Target, a glutamine amidotransferase from the Terrabacteria group: MKPIIGVIPLWDDEKESIWMLPDYMNVLEDNNAIPIMFPLSTDKTNLDRCYDMVDGILFTGGHDINPKLYNQEKKEVCGVQCDKRDEMESYLFKKAIKDDKPILGICRGIQLFNALLGGTLYQDLPTEHSSEIKHTMIKPYNRGIHSVDILKSTPLYKIIDVDKLSVNSYHHQAIKDLAPSLVANAISEDGLIEAISMPNKKFVMAVQWHPEFLWKNSKENNLIIAEFIKYATK

Starting binder, a 115-residue nanobody (VHH): QVQLQESGGGLVQPGGSLRLSCAASGSDFEEYVFGWYRQPPGKQREWVATIGIGGYTSYADSVKGRFAISRDNAKNTVYLQMNDLKPEDTAVYYCNAISATSNSWGQGTQVTVSS

The predicted pose of the binder on its target:
């Protein structure tokens, strides 16, 4: 039976609207899953009902994480937060970890997982981790612009079976201090942690790049999604 | 966790060469991705070069063709050969080591390129 994957909605501050990028949904459907979008809600009863309907959760990109979630004051260079997303995703994440429900984080998702488990973030890479590697690329996003090394003794290496992967990049924040319960799976050329896993869980992984823009033309990026769906399948 | 100690910095004229060394102590040298970073006066630390576990190398465009990173697993040492040095290469150079579970920095070595 096809697993149902709950997808965290995006928020548009200017239009005051919930929205979704199609490829977050399309990559799941092409991998034999049924994607459904969660409401943007902090009502725990409603969230529990939605949570119980899904076999896994995809944490999407979006707003910068509130620095208080990793015990820091907001710097001027930190972008805009979405408090509802922070609250909703924190709740769903904690529940999924406790229940060992499969979860995958993309972009913002890797940062959220790290922050909630006790790690920290660079609030702005240009000012805190200067590099000639561009981590905020211009369109089109369906191409690689830098590489990551895939660490051999990790779940990601087992999934994609390559030492190095060319990836896209659209982020100005990144993991600074890795949470103790997490394991780095991929390292960028300029030393950023770009993939993580949590040991002793069915599937808890996240990546800093955007496989949802690469999967049609990248076997390796599709395998990441396929593996997530595999562990969400009953 | 690995402990890192850089050496080999100094004063050199433009066009000269230096070789930086990063001695690593602790376990599992072969499990680390190593990098060199530099902090120019009054600026943030910036990436220079990386060498992966399998020996693959990457360089910032500003140093490509002039600098070479290497590793000697038998000596637990990473090197940065710096050729055709320019005044803009003046910085404190830091060694970095990242594994699946740790991220370590050295204390740095000063490189000064002046006429």
């Amino acid at each position: 039976m096809k697993p149902i994957i709950g997808v965290i909605p995006l928020w548009d501050d200017e239009k005051e609207s919930i929205w979704m990028l199609p490829d977050y949904m399309n990559v799941l459907e092409d991998n034999n899953a049924i994607p459904i979008m969660f409401p943007l809600s902090t009502d725990k009863t409603n969230l529990d009902r939605c949570y119980d309907m899904v076999d896994g959760i995809l944490f999407t990109g979006g707003h910068d994480i509130n620095p208080k979630l990793y015990n820091q004051e907001k710097k001027e260079v930190c972008g805009v937060q979405c408090d509802k997303r922070d609250e909703m995703e924190s709740y769903l994440f904690k529940k999924a970890i406790k229940d060992d429900k499969p979860i995958l984080g993309i972009c913002r998702g890797i940062q959220l997982f790290n922050a909630l488990l006790g790690g920290t973030l660079y609030q702005d890479l240009p000012t805190e981790h200067s590099s000639e590697i561009k981590h905020t690329m211009i369109k089109p996003y369906n191409r690689g612009i830098h590489s990551v090394d895939i660490l051999k003794s990790t779940p990601l290496y087992k999934i994609i079976d390559v030492d190095k992967l060319s990836v896209n990049s659209y982020h100005h924040q990144a993991i600074k201090d890795l949470a103790p319960s997490l394991v780095a799976n991929a390292i960028s050329e300029d030393g950023l942690i770009e993939a993580i896993s949590m040991p002793n869980k069915k599937f808890v992984m996240a990546v800093q790049w955007h496989p949802e823009f690469l999967w049609k033309n990248s076997k390796e990026n599709n395998l990441i999604i396929a593996e997530f769906i595999k562990y969400a399948t009953k | 966790q690995v402990q890192l100690q850089e050496s080999g910095g100094g004063l050199v004229q433009p066009g000269g060469s230096l070789r930086l060394s990063c001695a690593a102590s602790g376990s599992d040298f072969e499990e680390y991705v190593f990098g060199w970073y530099r902090q120019p006066p009054g600026k943030q630390r910036e990436w220079v070069a990386t060498i992966g576990i399998g020996g693959y190398t990457s360089y910032a465009d500003s140093v490509k063709g002039r600098f070479a990173i290497s590793r000697d697993n038998a000596k637990n040492t990473v090197y940065l050969q710096m050729n055709d040095l320019k005044p803009e290469d003046t910085a404190v150079y830091y060694c970095n080591a990242i594994s699946a579970t740790s991220n370590s920095w050295g204390q740095g070595t000063q490189v000064t390129v002046s006429s």

Residues are numbered sequentially along each chain, not by an antibody scheme. All structures and binding outcomes here are computed predictions, not measurements.

The site combines strands and loops of the target. At the start, binder Y37, W47, T50 and S58 gather around the acidic target loop E189–G191, while binder A60 to S62 meet target E132. In CDR3, I98 rests against target I187 and G191, and A100 pairs its backbone with that of target A184. Each trial mutates the baseline, meaning the best design so far, and is compared with it.

## Trial 1: S58A

S58, in CDR2, lies against target E189 and hydrogen-bonds to it. By the model's reckoning, the S58A variant is a weaker binder than the baseline. Alanine still touches E189 but has no hydroxyl, so the lost hydrogen bond is the likely cost in this pose. S58 stays.

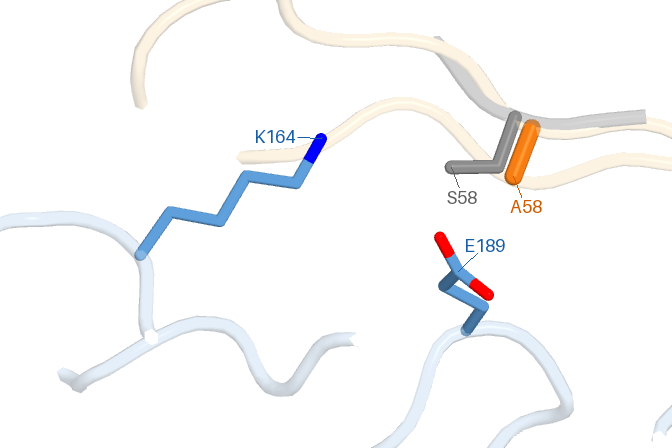
S58A near target K164 and E189, with the old side chain gray, the new one orange and target residues blue. These views use one predicted model apiece and draw its polar contacts as dashes; the description keeps to bonds found in a majority of the models.

## Trial 2: I53V

I53, in CDR2, only grazes target L151. Swapped into the baseline, I53V is predicted to boost binding. The backbone of V53 hydrogen-bonds to target D149, perhaps because the altered side-chain shape lets the loop settle differently. I53V joins the baseline.

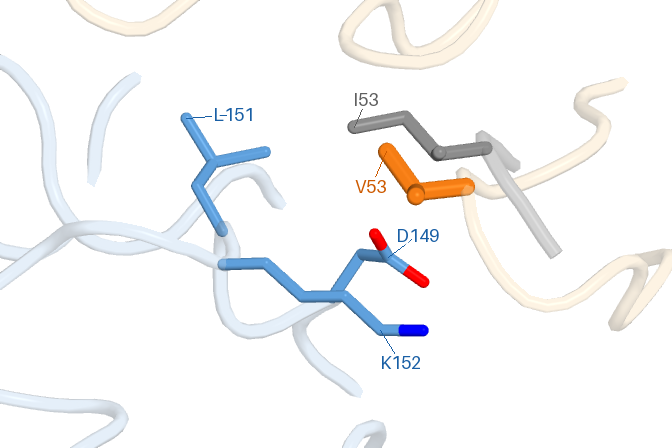
I53V with target D149, L151 and K152.

## Trial 3: Y56T

Y56, in CDR2, leans on target D163 and K164. Predicted binding deteriorates after Y56T. Threonine keeps the contact with K164 but loses D163, suggesting that the reach of the aromatic ring is useful in this baseline. The mutation is not kept.

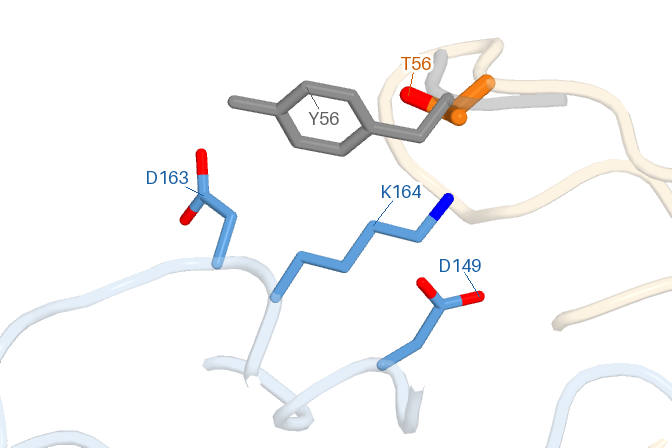
Y56T with target D149, D163 and K164.

## Trial 4: S99D

S99, in CDR3, makes glancing contact with target L151 and A184. S99D is expected to strengthen the complex.

Aspartate touches the same residues just as lightly, but the whole binder shifts. Binder Q44 gains a hydrogen bond to target K176, W47 meets target H129, and T50 meets target G191. In exchange, Y37 loses its bond to the backbone of target D190, and W47 loses its backbone bond with target S130 and its contact with I133. The benefit may come from this rearrangement, since the contacts of D99 do not explain it. S99D is carried forward.

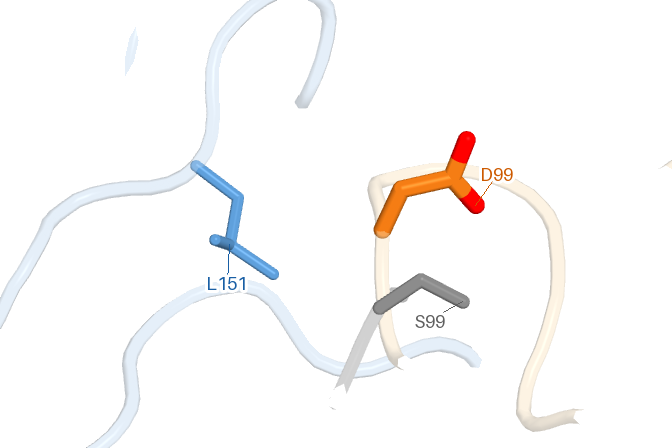
S99D beside target L151.

## Trial 5: S102N

S102, in CDR3, has no lasting contact with the target. The model suggests that S102N leaves the nanobody just as able to bind. Asparagine makes no lasting contact either, which probably explains the tolerance. The baseline keeps S102.

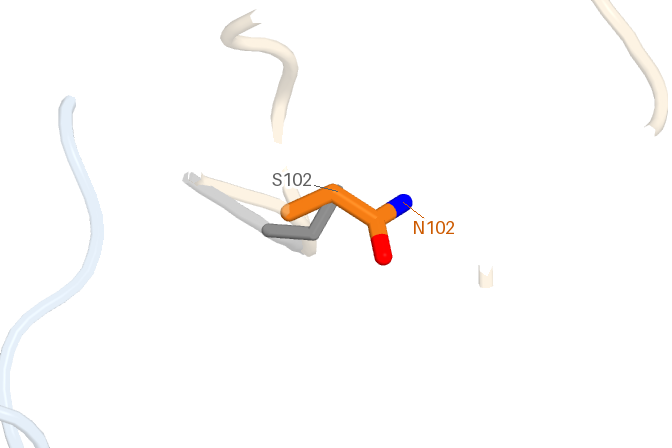
S102N, with no target residue near enough to draw.

## Trial 6: S58A and I98R

S58 now sits against target D190, and I98 in CDR3 against target I187 and I193. According to the prediction, the S58A/I98R mutant should bind far less avidly than the baseline.

Both new residues keep those partners. A charged arginine between two isoleucines is plausibly unfavorable, but S58A carries a penalty of its own in trial 1, so the loss cannot be assigned to either alone. Neither is kept.

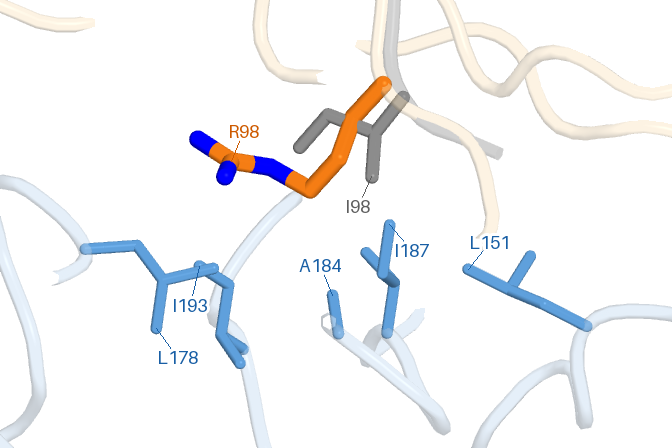
I98R with target L151, L178, A184, I187 and I193.

## Trial 7: T50K

T50, in CDR2, rests on target G191. By the model's reckoning, T50K makes a far weaker binder than the baseline. The variant cannot be placed reliably on the target, so its contacts are unknown. Lysine might seem a match for the acidic loop, but a long side chain probably lacks room so close to the target backbone. T50 stays.

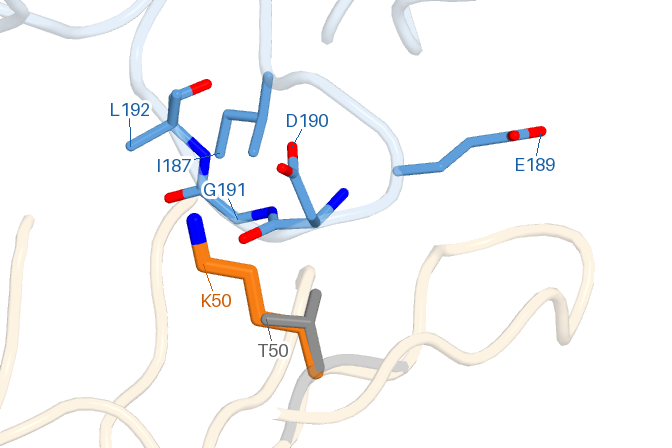
T50K drawn on the baseline pose, with target I187, E189, D190, G191 and L192.

## Trial 8: S58A and I98H

This pair again replaces S58, next to target D190, and I98, next to target I187 and I193. Together, S58A and I98H are predicted to impair binding severely.

No dependable bound arrangement emerges. The polar ring of histidine may suit the isoleucine patch poorly, as suspected for arginine, though its effect is again entangled with that of S58A. Both mutations are dropped.

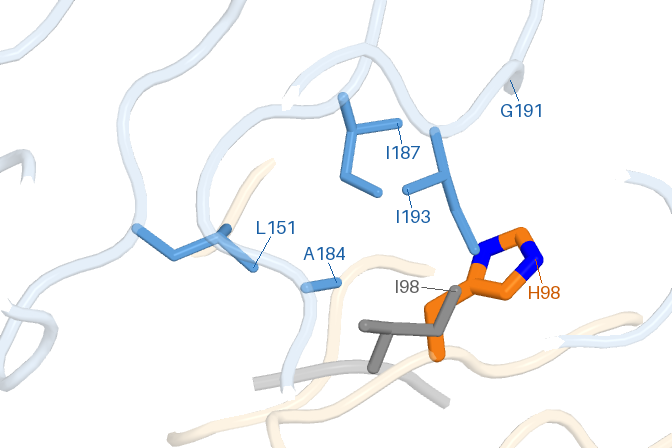
I98H with target L151, A184, I187, G191 and I193.

## Trial 9: S58N

Here S58, which touches target D190, becomes asparagine. Modelled binding remains comparable after S58N. N58 contacts both E189 and D190 and hydrogen-bonds to the E189 backbone. The extra bond brings no evident gain, possibly because it only repays the cost of taking the amide out of water. S58 is retained.

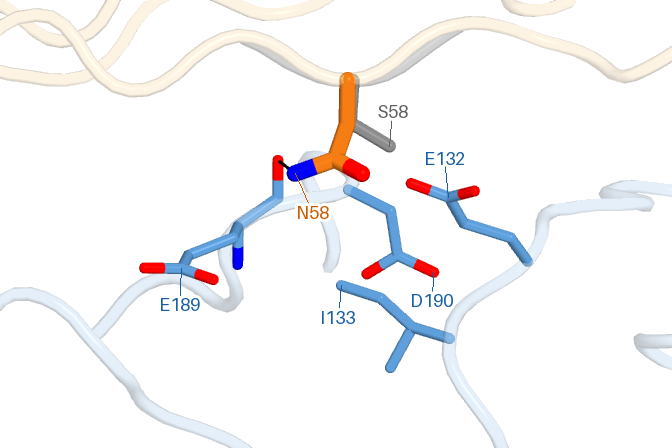
S58N with target E132, I133, E189 and D190.

## Trial 10: Y59H and A100P

Y59, in CDR2, brushes target S130 and S131, while A100, in CDR3, lies against target S153. Y59H with A100P is expected to weaken the complex greatly.

H59 has no persistent target contact. P100 sits against target L151 and T154 and makes a backbone hydrogen bond with A184. These contacts do not explain so large a loss. Proline may constrain CDR3, or histidine may support CDR2 less well, but the trial cannot separate them. Neither is carried forward.

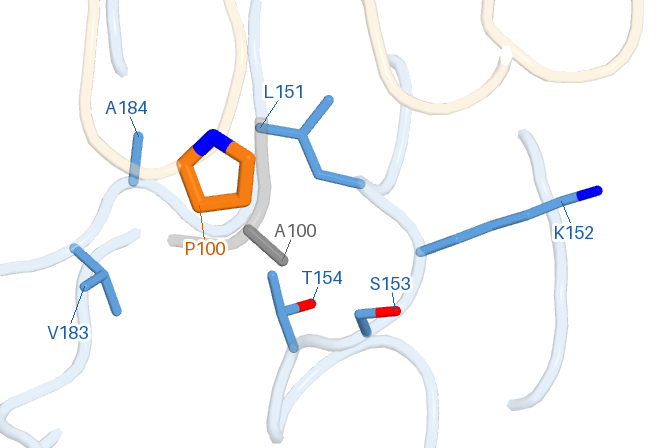
A100P with target L151, K152, S153, T154, V183 and A184.

## Trial 11: G52I

G52, in CDR2, is only just in contact with target D149. G52I is predicted to leave the nanobody far less able to bind. Isoleucine presses against target D149 and E189. Its hydrophobic bulk may screen these carboxylates from water, or the loop may need the flexibility of glycine. G52 stays.

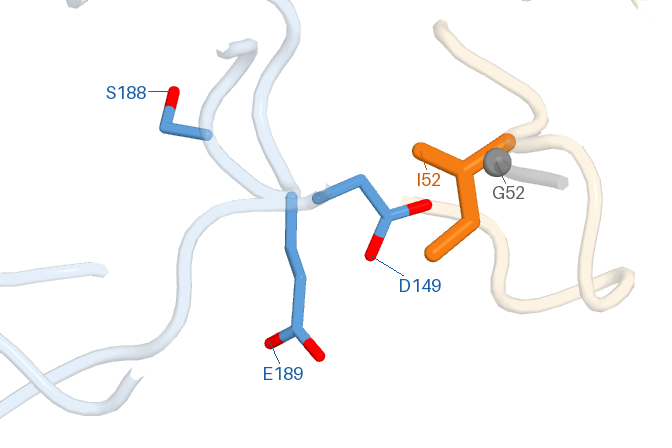
G52I with target D149, S188 and E189.

## Trial 12: Y59F

Y59F removes the hydroxyl from the tyrosine that skims target S130 and S131. In the model, this mutant should bind about as well as the baseline. F59 lightly touches S131, and binder Y56 gains packing and a hydrogen bond with target D149. The hydroxyl appears dispensable, but with no clear gain the baseline keeps Y59.

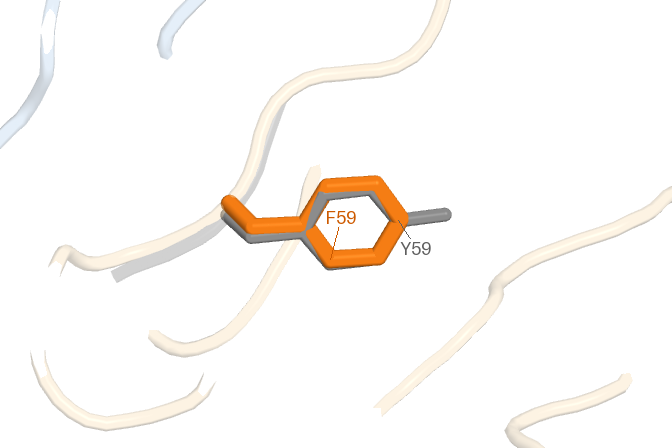
Y59F, with no target residue close enough to be shown.

## Trial 13: G52F

G52, at the edge of target D149, now becomes phenylalanine. By the model's reckoning, the G52F variant is a much weaker binder than the baseline.

The ring lies against target D149, S188 and E189, and the binder shifts, reversing the contact changes seen at Y37, Q44, W47 and T50 in trial 4. As with isoleucine, a large hydrophobic group seems to fit poorly on this polar surface, despite touching more of it. The mutation is dropped.

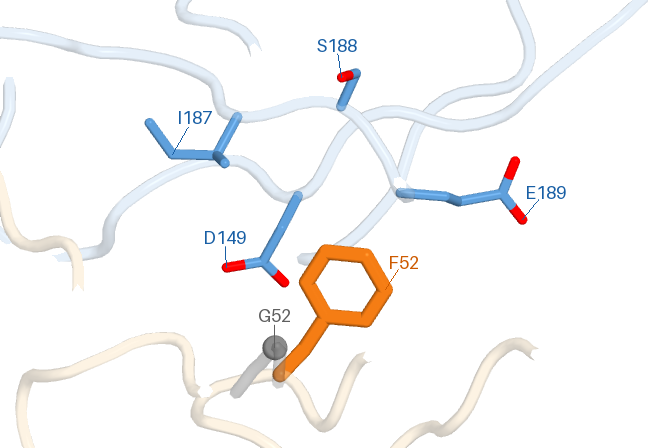
G52F with target D149, I187, S188 and E189.

## Trial 14: V53L and Y56T

In the current baseline, V53 scarcely reaches target D149, and Y56 rests on target E189. Swapped in together, V53L and Y56T boost predicted binding.

L53 packs against D149 and hydrogen-bonds to it through its own backbone. T56 keeps the E189 contact and adds a hydrogen bond to target K164. Both may help seat CDR2. Y56T alone is unfavorable in trial 3, but the pose and residue 53 both differ here, so neither mutation can take sole credit. Both are kept.

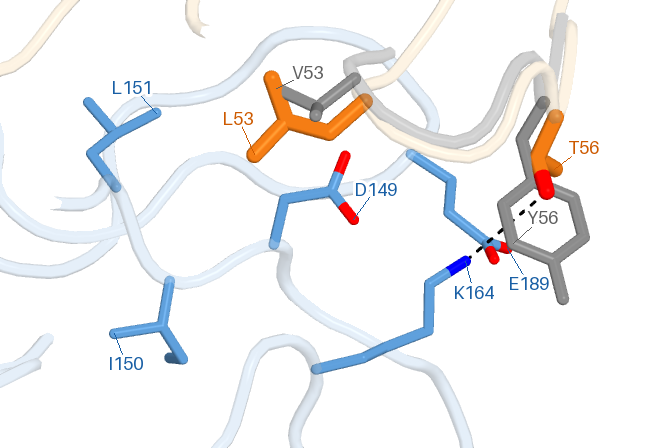
V53L and Y56T with target D149, I150, L151, K164 and E189.

## The resulting design

The best design overall comes from trial 14. It differs from the start by I53L, Y56T and S99D, and is predicted to bind far better.

Final sequence: QVQLQESGGGLVQPGGSLRLSCAASGSDFEEYVFGWYRQPPGKQREWVATIGLGGTTSYADSVKGRFAISRDNAKNTVYLQMNDLKPEDTAVYYCNAIDATSNSWGQGTQVTVSS

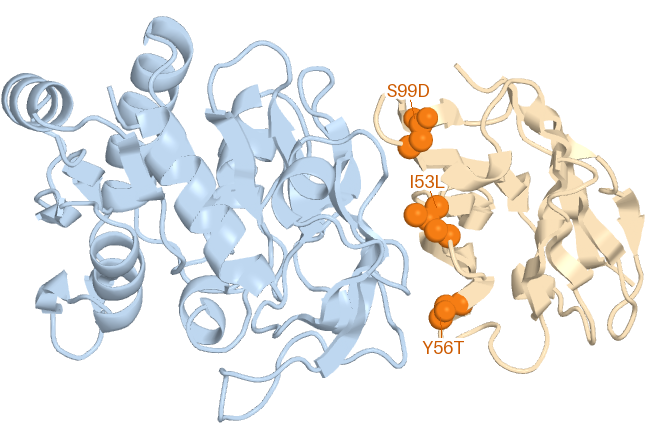
The whole final complex, with the target pale blue, the binder pale orange and the side chains that differ from the start as orange spheres.

## What the target wants

The predictions favor a binder that pairs a small hydrophobic contact with an extended polar one. Binder V33 and I98 cover target I187, I98 also reaches I193, and A100 sits on target S153. In the framework, W47 lies across target H129, S131 and D190. Binder R45 and K64 form salt bridges with target D177 and E132, while Q44 and D61 hydrogen-bond to target K176 and S130. These framework residues and V33 are untested by mutation.

In CDR2, the predictions favor compact residues near the target's E189–G191 loop: threonine at 50, glycine at 52, and polar serine or asparagine at 58. Leucine at 53 and threonine at 56 are favored as a pair, engaging target D149 and K164, and position 59 accepts tyrosine or phenylalanine. In CDR3, aspartate is preferred to serine at 99, although it makes little direct contact.

The predictions argue against hydrophobic bulk at 52, lysine at 50 and alanine at 58. Arginine or histidine at 98, histidine at 59 and proline at 100 also look risky, though each is seen only alongside another mutation.